Side-chain replacements in an antibody Fv against a stress-response A/B barrel protein

The target was a bacterial stress-response A/B barrel domain-containing protein.

Target sequence: MIKHVVMWEFKDQAAGNTKEENIELAAEKLCSLKDLVEQIKFLEVGKNINQSGAAYELVLITEFESSADLDQYQIHPEHEKVKTFIGEVAAKRVLVDYEK

Starting antibody Fv, numbered sequentially along each chain: VH: QVQLVQSGAEVKKPGASVKVSCKASGYDFHMFRISWVRQAPGQGIEWMGWINQFMGRTNYAQKVQGRVTMTTDRSTSTAYMDLRSLRSDDTAVYYCARMVLYFFDDPKSPYSMDVWGQGTTVTVSS VL: DVVMTQSPLSLPVTLGQPASISCRSSQSLDPDGGLAFLNWFQQRPGQSPRRLIYKISNRDSGVPDRFSGSGSGTDFTLKISRVEAEDVGFYYCMQLNLRYATFGGGTKVEIK

Here is the predicted structure of the unmutated complex.
Amino acid sequence: MIKHVVMWEFKDQAAGNTKEENIELAAEKLCSLKDLVEQIKFLEVGKNINQSGAAYELVLITEFESSADLDQYQIHPEHEKVKTFIGEVAAKRVLVDYEK
Amino acid sequence: QVQLVQSGAEVKKPGASVKVSCKASGYDFHMFRISWVRQAPGQGIEWMGWINQFMGRTNYAQKVQGRVTMTTDRSTSTAYMDLRSLRSDDTAVYYCARMVLYFFDDPKSPYSMDVWGQGTTVTVSS
Amino acid sequence: DVVMTQSPLSLPVTLGQPASISCRSSQSLDPDGGLAFLNWFQQRPGQSPRRLIYKISNRDSGVPDRFSGSGSGTDFTLKISRVEAEDVGFYYCMQLNLRYATFGGGTKVEIK
Repeated sequence: MIKHVVMWEFKDQAAGNTKEENIELAAEKLCSLKDLVEQIKFLEVGKNINQSGAAYELVLITEFESSADLDQYQIHPEHEKVKTFIGEVAAKRVLVDYEK
Repeated sequence: QVQLVQSGAEVKKPGASVKVSCKASGYDFHMFRISWVRQAPGQGIEWMGWINQFMGRTNYAQKVQGRVTMTTDRSTSTAYMDLRSLRSDDTAVYYCARMVLYFFDDPKSPYSMDVWGQGTTVTVSS
Repeated sequence: DVVMTQSPLSLPVTLGQPASISCRSSQSLDPDGGLAFLNWFQQRPGQSPRRLIYKISNRDSGVPDRFSGSGSGTDFTLKISRVEAEDVGFYYCMQLNLRYATFGGGTKVEIK
């Protein structure tokens, strides 16, 4: 199993929306991928509750059976739509992929 | 199957409060907003507000601002609408509805209300 | 806030004939403007509202193809190509953006 973990910070305002609106939109669009991308075996979206300056604002945690399935996810048309939106509204993105 | 099941009918006197419950099943309750609306006898549908438990936010319609509180209990998958200082014109059927984002390619797509509770009749009379 | 205006308020229709319900918004609901899209609901007598149409023209699951939605900007229409007895009831348009929902005043469809 491969774990794919992504975290974002968001712009204060983008796409005509506030930061809070864009966090909510991103979370819901990411959550929808579970039903649209068959390679996803687990998907969780979490909102940050830490108030420190080190904290990011949203996390995606996904699991895949193999690196090949992760590659299929990353090129999936539905993933590309979500990536395009998040790319417009996010300020920073970090990720960790690891074998579990 | 997604279901919203509401609490039973209430009869209240003017000045009292009512708390309507909406128990959800069949989906990840925490991830979706719940909207509350009401319908007075022979009238149209009036939006009262929504609660977004994932973001920890609410937004109430101006008509009920200051008199309504919407809450959730994640452990029981239940949403609550508490309406205070009841008046006779608060007599209505109260509905909860799940709000969902459409699954499509428009990044600005809005929510919809795809599943509704069965309604809770609240009667305010002296 | 966006105000939704429906017409007519009452729509008596002969069985088997078409029906058309109009909904107008006080502000544009264009997707490019970042505003919410239009939805249509049916409420049969004694029942909860049921979603018919979302995103202006998409029929919900189980909705007969005699129902269609159209429109853009501020003007939207729900059409029933051939009214059946089971179509009696109230119809509501709704806009739902990121912040609030607004319903039209409703249209009563009845067989004359």

All structures and outcomes described here were computed predictions, not laboratory measurements.

In the first step, heavy-chain N52R + L101Y, predicted binding went down, and the starting design remained the baseline. N52, in CDR-H2, had formed a hydrogen bond to target E24, while L101, in CDR-H3, lay against L25, E28 and K29 of the same target helix. The variant could not be placed reliably. Both new side chains were larger, so crowding may have outweighed any attraction between arginine and glutamate.

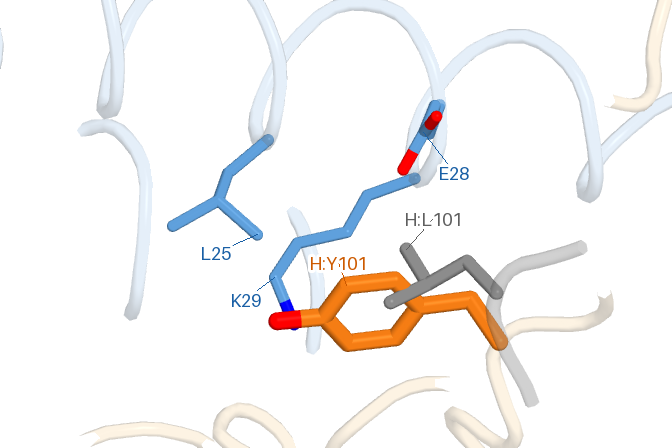
Heavy-chain L101Y is shown near target L25, E28 and K29, with the old side chain gray, the new one orange and the target residues blue. Throughout, dashed lines are the polar contacts of just the one model drawn; a bond that most other predictions lack is treated as absent in the text.

Heavy-chain N52H + K108I was predicted to bind more weakly than the baseline. K108, in CDR-H3, had only grazed target A15, whereas N52 had a hydrogen bond to lose. A rigid histidine ring might not reach target E24 as the smaller amide did, but no dependable model of the complex emerged to show this.

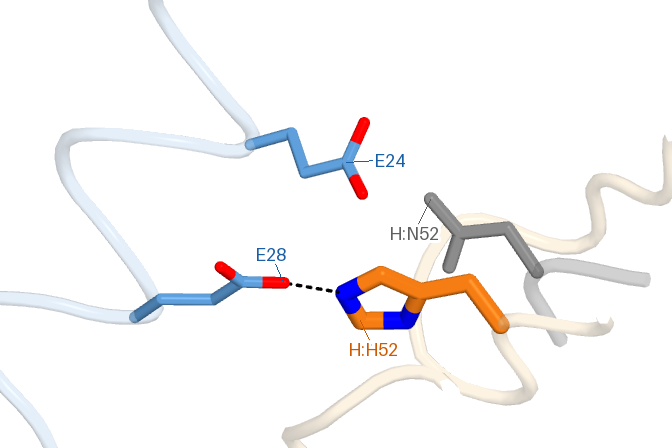
Heavy-chain N52H is shown beside target E24 and E28.

With heavy-chain M31Y + S112L, the predicted advantage in binding went to the variant, which became the baseline. In CDR-H1, methionine had rested on target C31. Tyrosine kept that contact, reached target V45 and formed a hydrogen bond to its backbone, a fitting use of a hydroxyl beside a strand. Position 112, in CDR-H3, had no lasting contact before or after, although an indirect contribution could not be excluded. The backbones of heavy-chain F103 and F104 gained hydrogen bonds to target K29, while light-chain L98 left target E21 and L25.

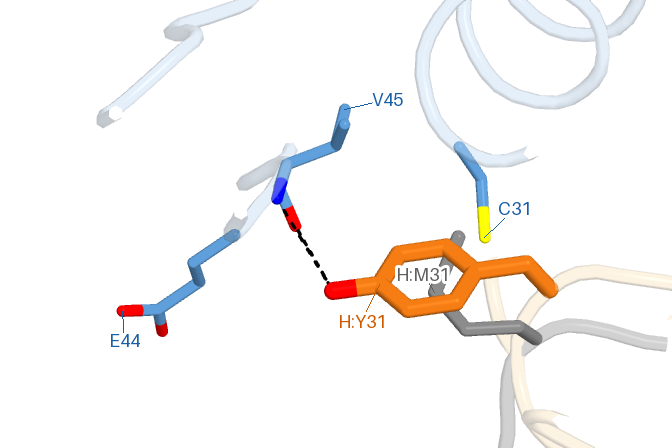
Heavy-chain M31Y is shown with target C31, E44 and V45.

Heavy-chain N52S + V100R appeared in the predictions to make the antibody a more potent binder, and both replacements were carried forward. Asparagine had by now been hydrogen-bonded to target E24 and E28, and the smaller serine kept the bond to E24. In CDR-H3, valine had made no stable contact, whereas arginine brushed target E28, where its charge may have complemented the acidic helix face. The heavy-chain L101 backbone gained a bond to target E28 as the bonds from heavy-chain F103 and F104 to target K29 disappeared.

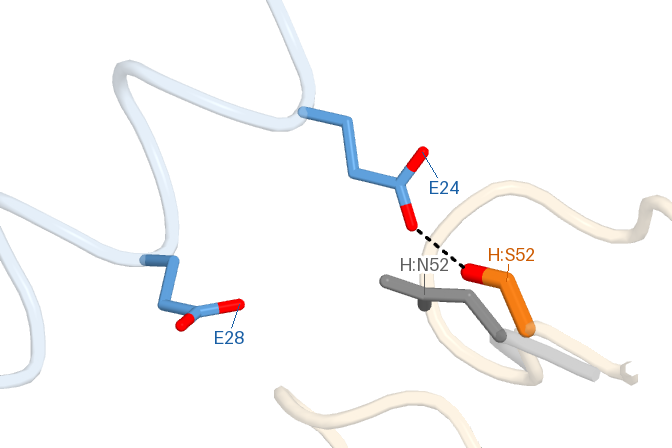
Heavy-chain N52S is shown near target E24 and E28.

Against this baseline, heavy-chain R33Y + L101M lost heavily on predicted affinity. R33, in CDR-H1, had formed a salt bridge with target E24, and L101 had lain across target E24, L25 and E28. The variant had no well-defined binding mode. Tyrosine cannot supply the positive half of an ion pair, which suggested one cause, though the more flexible methionine may have contributed.

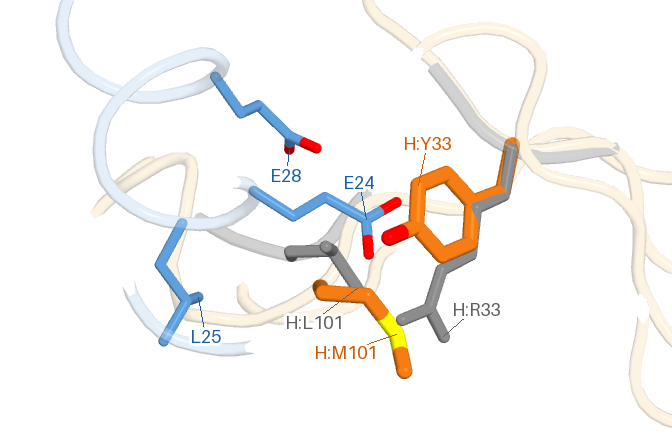
Heavy-chain R33Y + L101M is overlaid on the earlier design's pose, with target E24, L25 and E28.

Heavy-chain F54Y + M99R was predicted to be highly detrimental to binding. F54, in CDR-H2, had nestled among target A27, V45, G46, K47 and L58, between helix and strands, while M99, in CDR-H3, scarcely reached target E28. Burying a hydroxyl in the largely nonpolar site of F54 could be costly, but the variant's placement was too uncertain to confirm this.

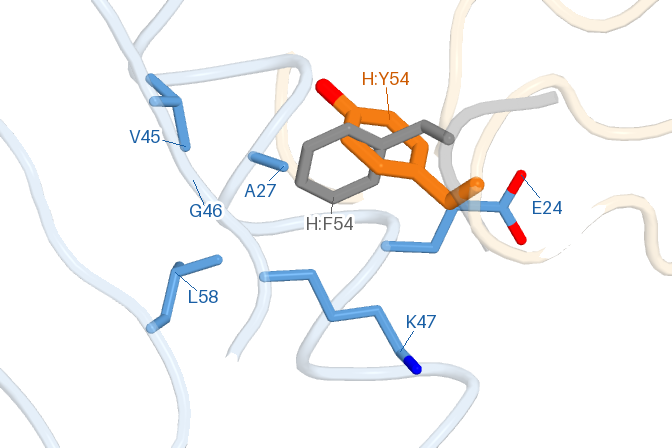
Heavy-chain F54Y is overlaid on the earlier design's pose, among target A27, V45, G46, K47 and L58.

With heavy-chain L101I + light-chain L98E, computed binding fell sharply. Isoleucine lost leucine's contact with target E24 but kept target L25 and E28, including the backbone hydrogen bond. In CDR-L3, a leucine that had leaned on target N17, E21 and L25 gave way to a carboxylate close to target E21. Repulsion between like charges was the more evident explanation, although the step did not isolate it.

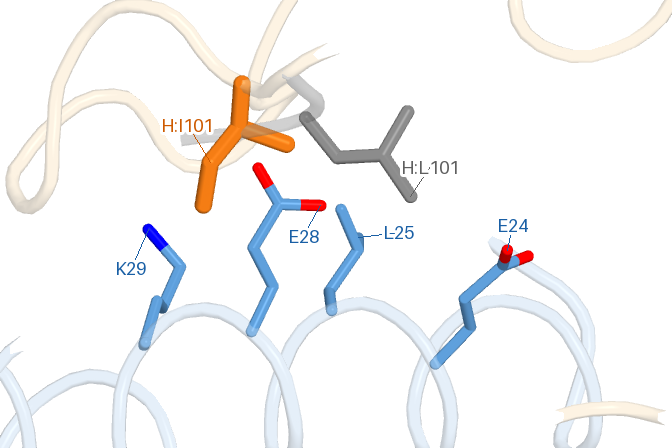
Heavy-chain L101I is shown against target E24, L25, E28 and K29.

Heavy-chain Y102L + P107V was about equivalent to the baseline in predicted binding and was not kept. Both positions lay in CDR-H3. Leucine preserved tyrosine's contact with target K29 but not with E28, while valine settled against target F85, proline having only skimmed target K29. A small loss and a small gain may have cancelled.

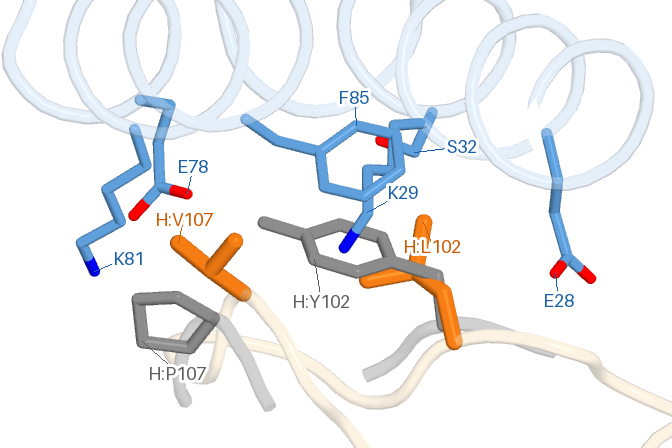
Heavy-chain Y102L + P107V is shown with target E28, K29, S32, E78, K81 and F85.

For heavy-chain Y102W + P107S, the predicted advantage lay with the baseline. Tryptophan stayed against target K29 and exchanged packing on target E28 for a hydrogen bond from its backbone, while serine found no regular partner. Farther away, heavy-chain S52 lost its bond to target E24 and heavy-chain F32 left target E28, suggesting that the altered loop disturbed its neighbours.

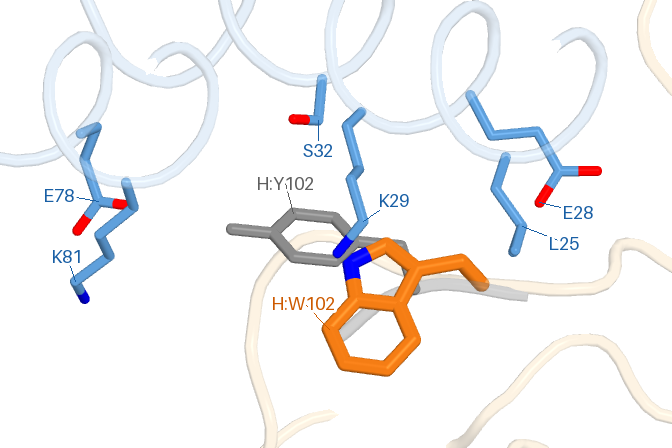
Heavy-chain Y102W is shown near target L25, E28, K29 and S32.

Heavy-chain F104P + light-chain L98I rendered the antibody more potent in modelled binding, and this variant became the baseline. In CDR-H3, proline retained phenylalanine's contact with target L36 and gave up target E78. Isoleucine stayed on target E21 and L25 but left N17, and the adjacent light-chain R99 gained packing against target E21. These contacts did not readily explain the gain. Proline and the beta-branched isoleucine both restrict backbone motion and may have steadied their loops.

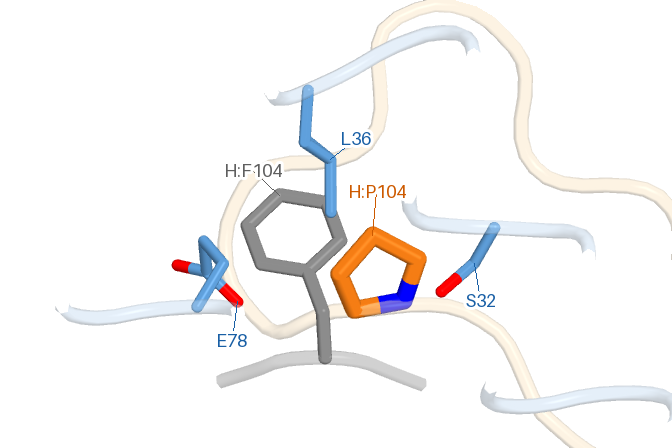
Heavy-chain F104P is shown with target S32, L36 and E78.

Against the new baseline, heavy-chain R33P + L101Q lost by a wide margin on predicted affinity. R33 had been forming salt bridges to both target E24 and E28, and the L101 backbone had bonded to target E28. No trustworthy arrangement was found for the variant. Proline removed the charge and may have distorted CDR-H1, while glutamine made a nonpolar position polar.

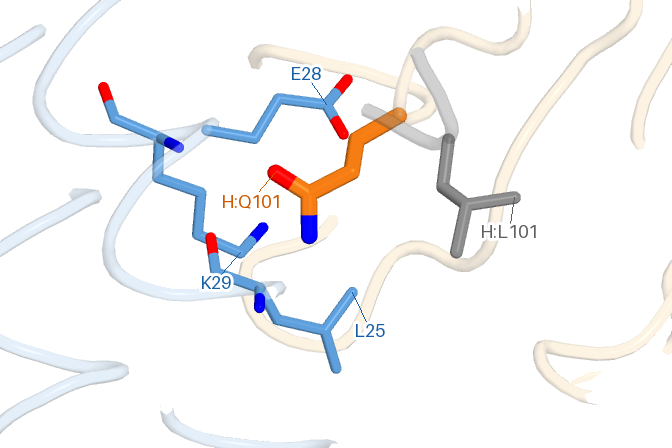
Heavy-chain L101Q is shown beside target L25, E28 and K29.

Heavy-chain F54V + light-chain I98K was expected to be very damaging to binding. The geometry of the complex was left unresolved, so only the old contacts offered clues. Valine was probably too short to span target A27, V45 and L58 as the ring had done. Lysine might have paired with target E21, but it removed a branched hydrophobic surface from beside target L25.

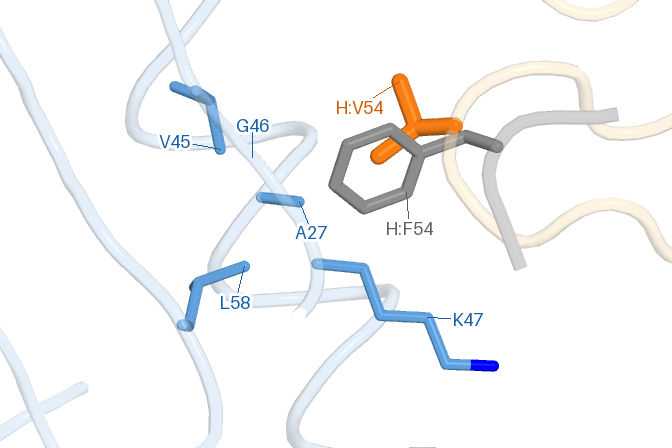
Heavy-chain F54V is shown among target A27, V45, G46, K47 and L58.

With heavy-chain R33F + R100E, predicted binding dropped steeply. R33 had paired with target E24 and E28, and R100 had lain against the latter. One positive side chain thus became neutral and the other negative, opposite an acidic surface. An electrostatic mismatch was a reasonable inference, although the variant gave no reliable structure of the complex.

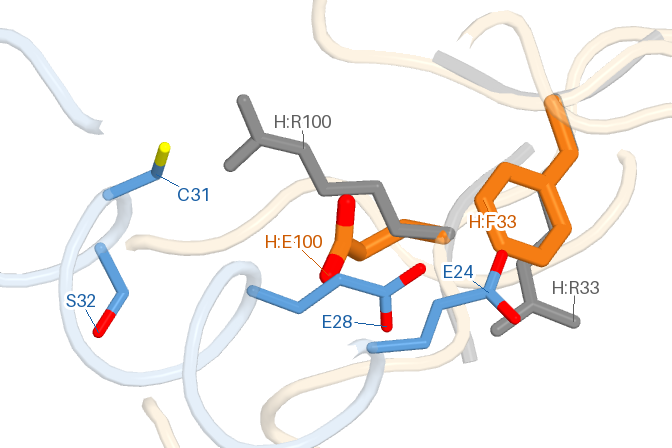
Heavy-chain R33F + R100E is overlaid on the earlier design's pose, with target E24, E28, C31 and S32.

Heavy-chain F54Y + R57S was far weaker than the baseline in predicted binding. R57, in CDR-H2, had rested on target E20 and formed a salt bridge with target E24, roles that a short, neutral serine could hardly fill. As in the earlier step containing F54Y, the antibody found no convincing position on the target. This added to the suspicion against the hydroxyl, though another replacement accompanied it each time.

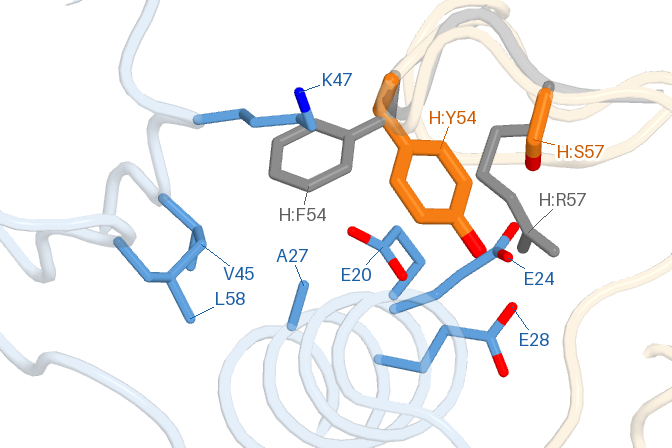
Heavy-chain F54Y + R57S is overlaid on the earlier design's pose, with target E20, E24, A27, V45, K47 and L58.

For heavy-chain Y102D + light-chain R99Y, the computed advantage went overwhelmingly to the baseline. Y102 had covered target E28, K29 and S32 and bonded to E28 through its backbone, whereas aspartate made no persistent contact. In CDR-L3, tyrosine still lay against target E21, but arginine's salt bridge became a hydrogen bond and its bond to the target G16 backbone vanished. Both replacements made the antibody more negative near target glutamates, and new packing by heavy-chain L101 and F103 on target K29 apparently did not compensate.

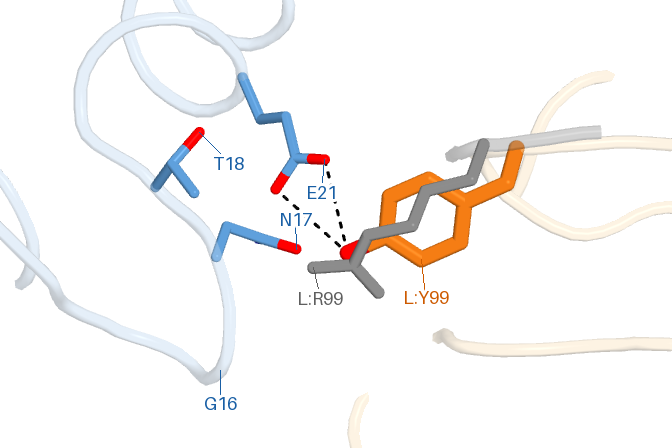
Light-chain R99Y is shown with target G16, N17, T18 and E21.

Heavy-chain M55F + Y102F was predicted to leave the antibody a much less potent binder. In CDR-H2, the flexible methionine had fitted against target E20, I23, E24 and K47, and the stiffer ring lost E20. Phenylalanine at position 102 no longer held the target, and heavy-chain R33, heavy-chain R57 and light-chain R99 all lost some packing. Since a variant with leucine at 102 had tied earlier, the missing hydroxyl was a doubtful explanation on its own.

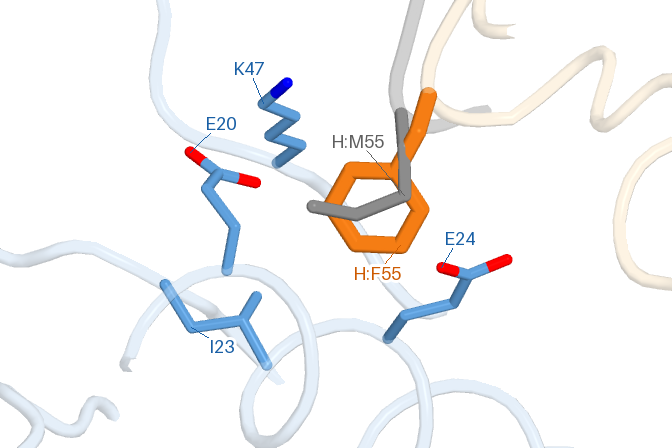
Heavy-chain M55F is shown against target E20, I23, E24 and K47.

Heavy-chain R33K + R100Y lost badly to the baseline on modelled affinity. Lysine maintained the salt bridge to target E24 but not the one to E28, and tyrosine lacked the contact that R100 had made with target E28. The backbones of heavy-chain L101 and Y102 also released that glutamate, although heavy-chain Y111 gained a hydrogen bond to it. Charge alone may be insufficient at position 33, where arginine's broad guanidinium group could engage both carboxylates.

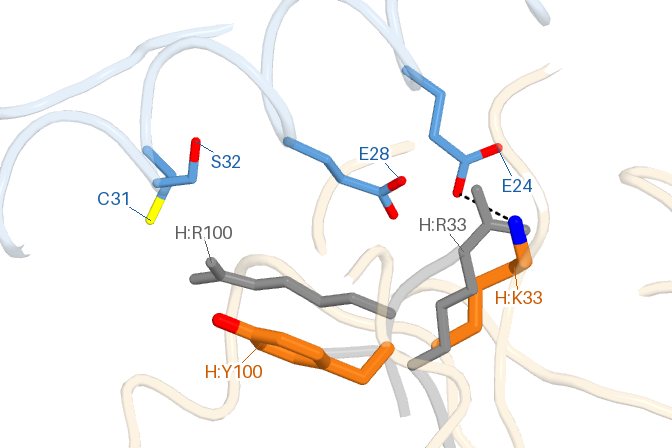
Heavy-chain R33K + R100Y is shown with target E24, E28, C31 and S32.

Heavy-chain Y31F + light-chain L35V was predicted to be strongly detrimental to binding. Phenylalanine remained on target C31 but lost both the packing against target V45 and the hydrogen bond to its backbone. In CDR-L1, leucine and valine alike made only glancing contact with target L25. Heavy-chain R33 and Y102 also lost packing on target E24 and E28, respectively. The contacts pointed toward the missing hydroxyl, without ruling out a light-chain effect.

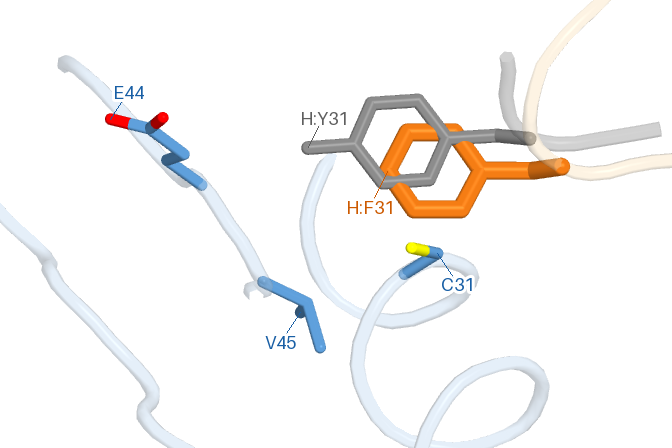
Heavy-chain Y31F is shown near target C31, E44 and V45.

The best design overall carried heavy-chain M31Y + N52S + V100R + F104P + S112L and light-chain L98I. It was predicted to bind far better than the starting antibody, with moderate confidence in the modelled interface.

Final sequence: VH: QVQLVQSGAEVKKPGASVKVSCKASGYDFHYFRISWVRQAPGQGIEWMGWISQFMGRTNYAQKVQGRVTMTTDRSTSTAYMDLRSLRSDDTAVYYCARMRLYFPDDPKSPYLMDVWGQGTTVTVSS VL: DVVMTQSPLSLPVTLGQPASISCRSSQSLDPDGGLAFLNWFQQRPGQSPRRLIYKISNRDSGVPDRFSGSGSGTDFTLKISRVEAEDVGFYYCMQLNIRYATFGGGTKVEIK

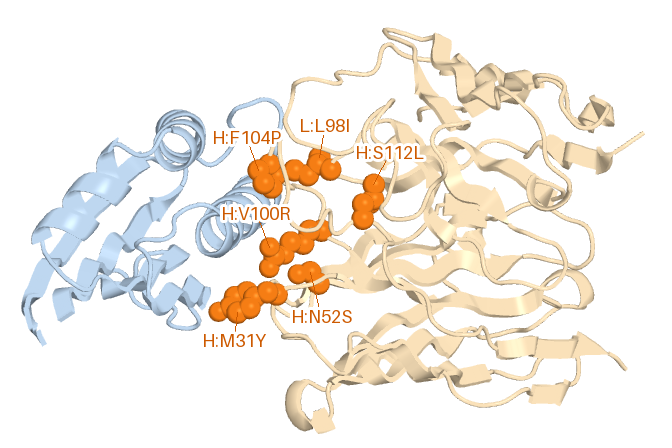
The whole final complex is shown with the target pale blue, the binder pale orange and the side chains that differ from the start as orange spheres.

Because replacements always came in pairs, the preferences at single positions remained inferences. The predictions favored positive charge along the target's acidic helix, with heavy-chain R33 spanning target E24 and E28, heavy-chain R57 and R100 supporting it, and light-chain R99 pairing with target E21. A small hydrogen-bonding side chain at heavy-chain 52 and backbone bonds from heavy-chain 101 and 102 to target E28 completed this network. Toward the strands, they favored tyrosine at heavy-chain 31 to reach the target V45 backbone, phenylalanine at heavy-chain 54 and a flexible methionine at heavy-chain 55. Aliphatic side chains suited heavy-chain 101 and light-chain 98, and proline suited heavy-chain 104, beside target L36.

The predictions argued against replacing the interface arginines, even with lysine at heavy-chain 33, and against setting carboxylates beside the target's glutamates. They also disfavored enlarging heavy-chain 52, shrinking or hydroxylating the ring at heavy-chain 54, and removing the hydroxyl at heavy-chain 31.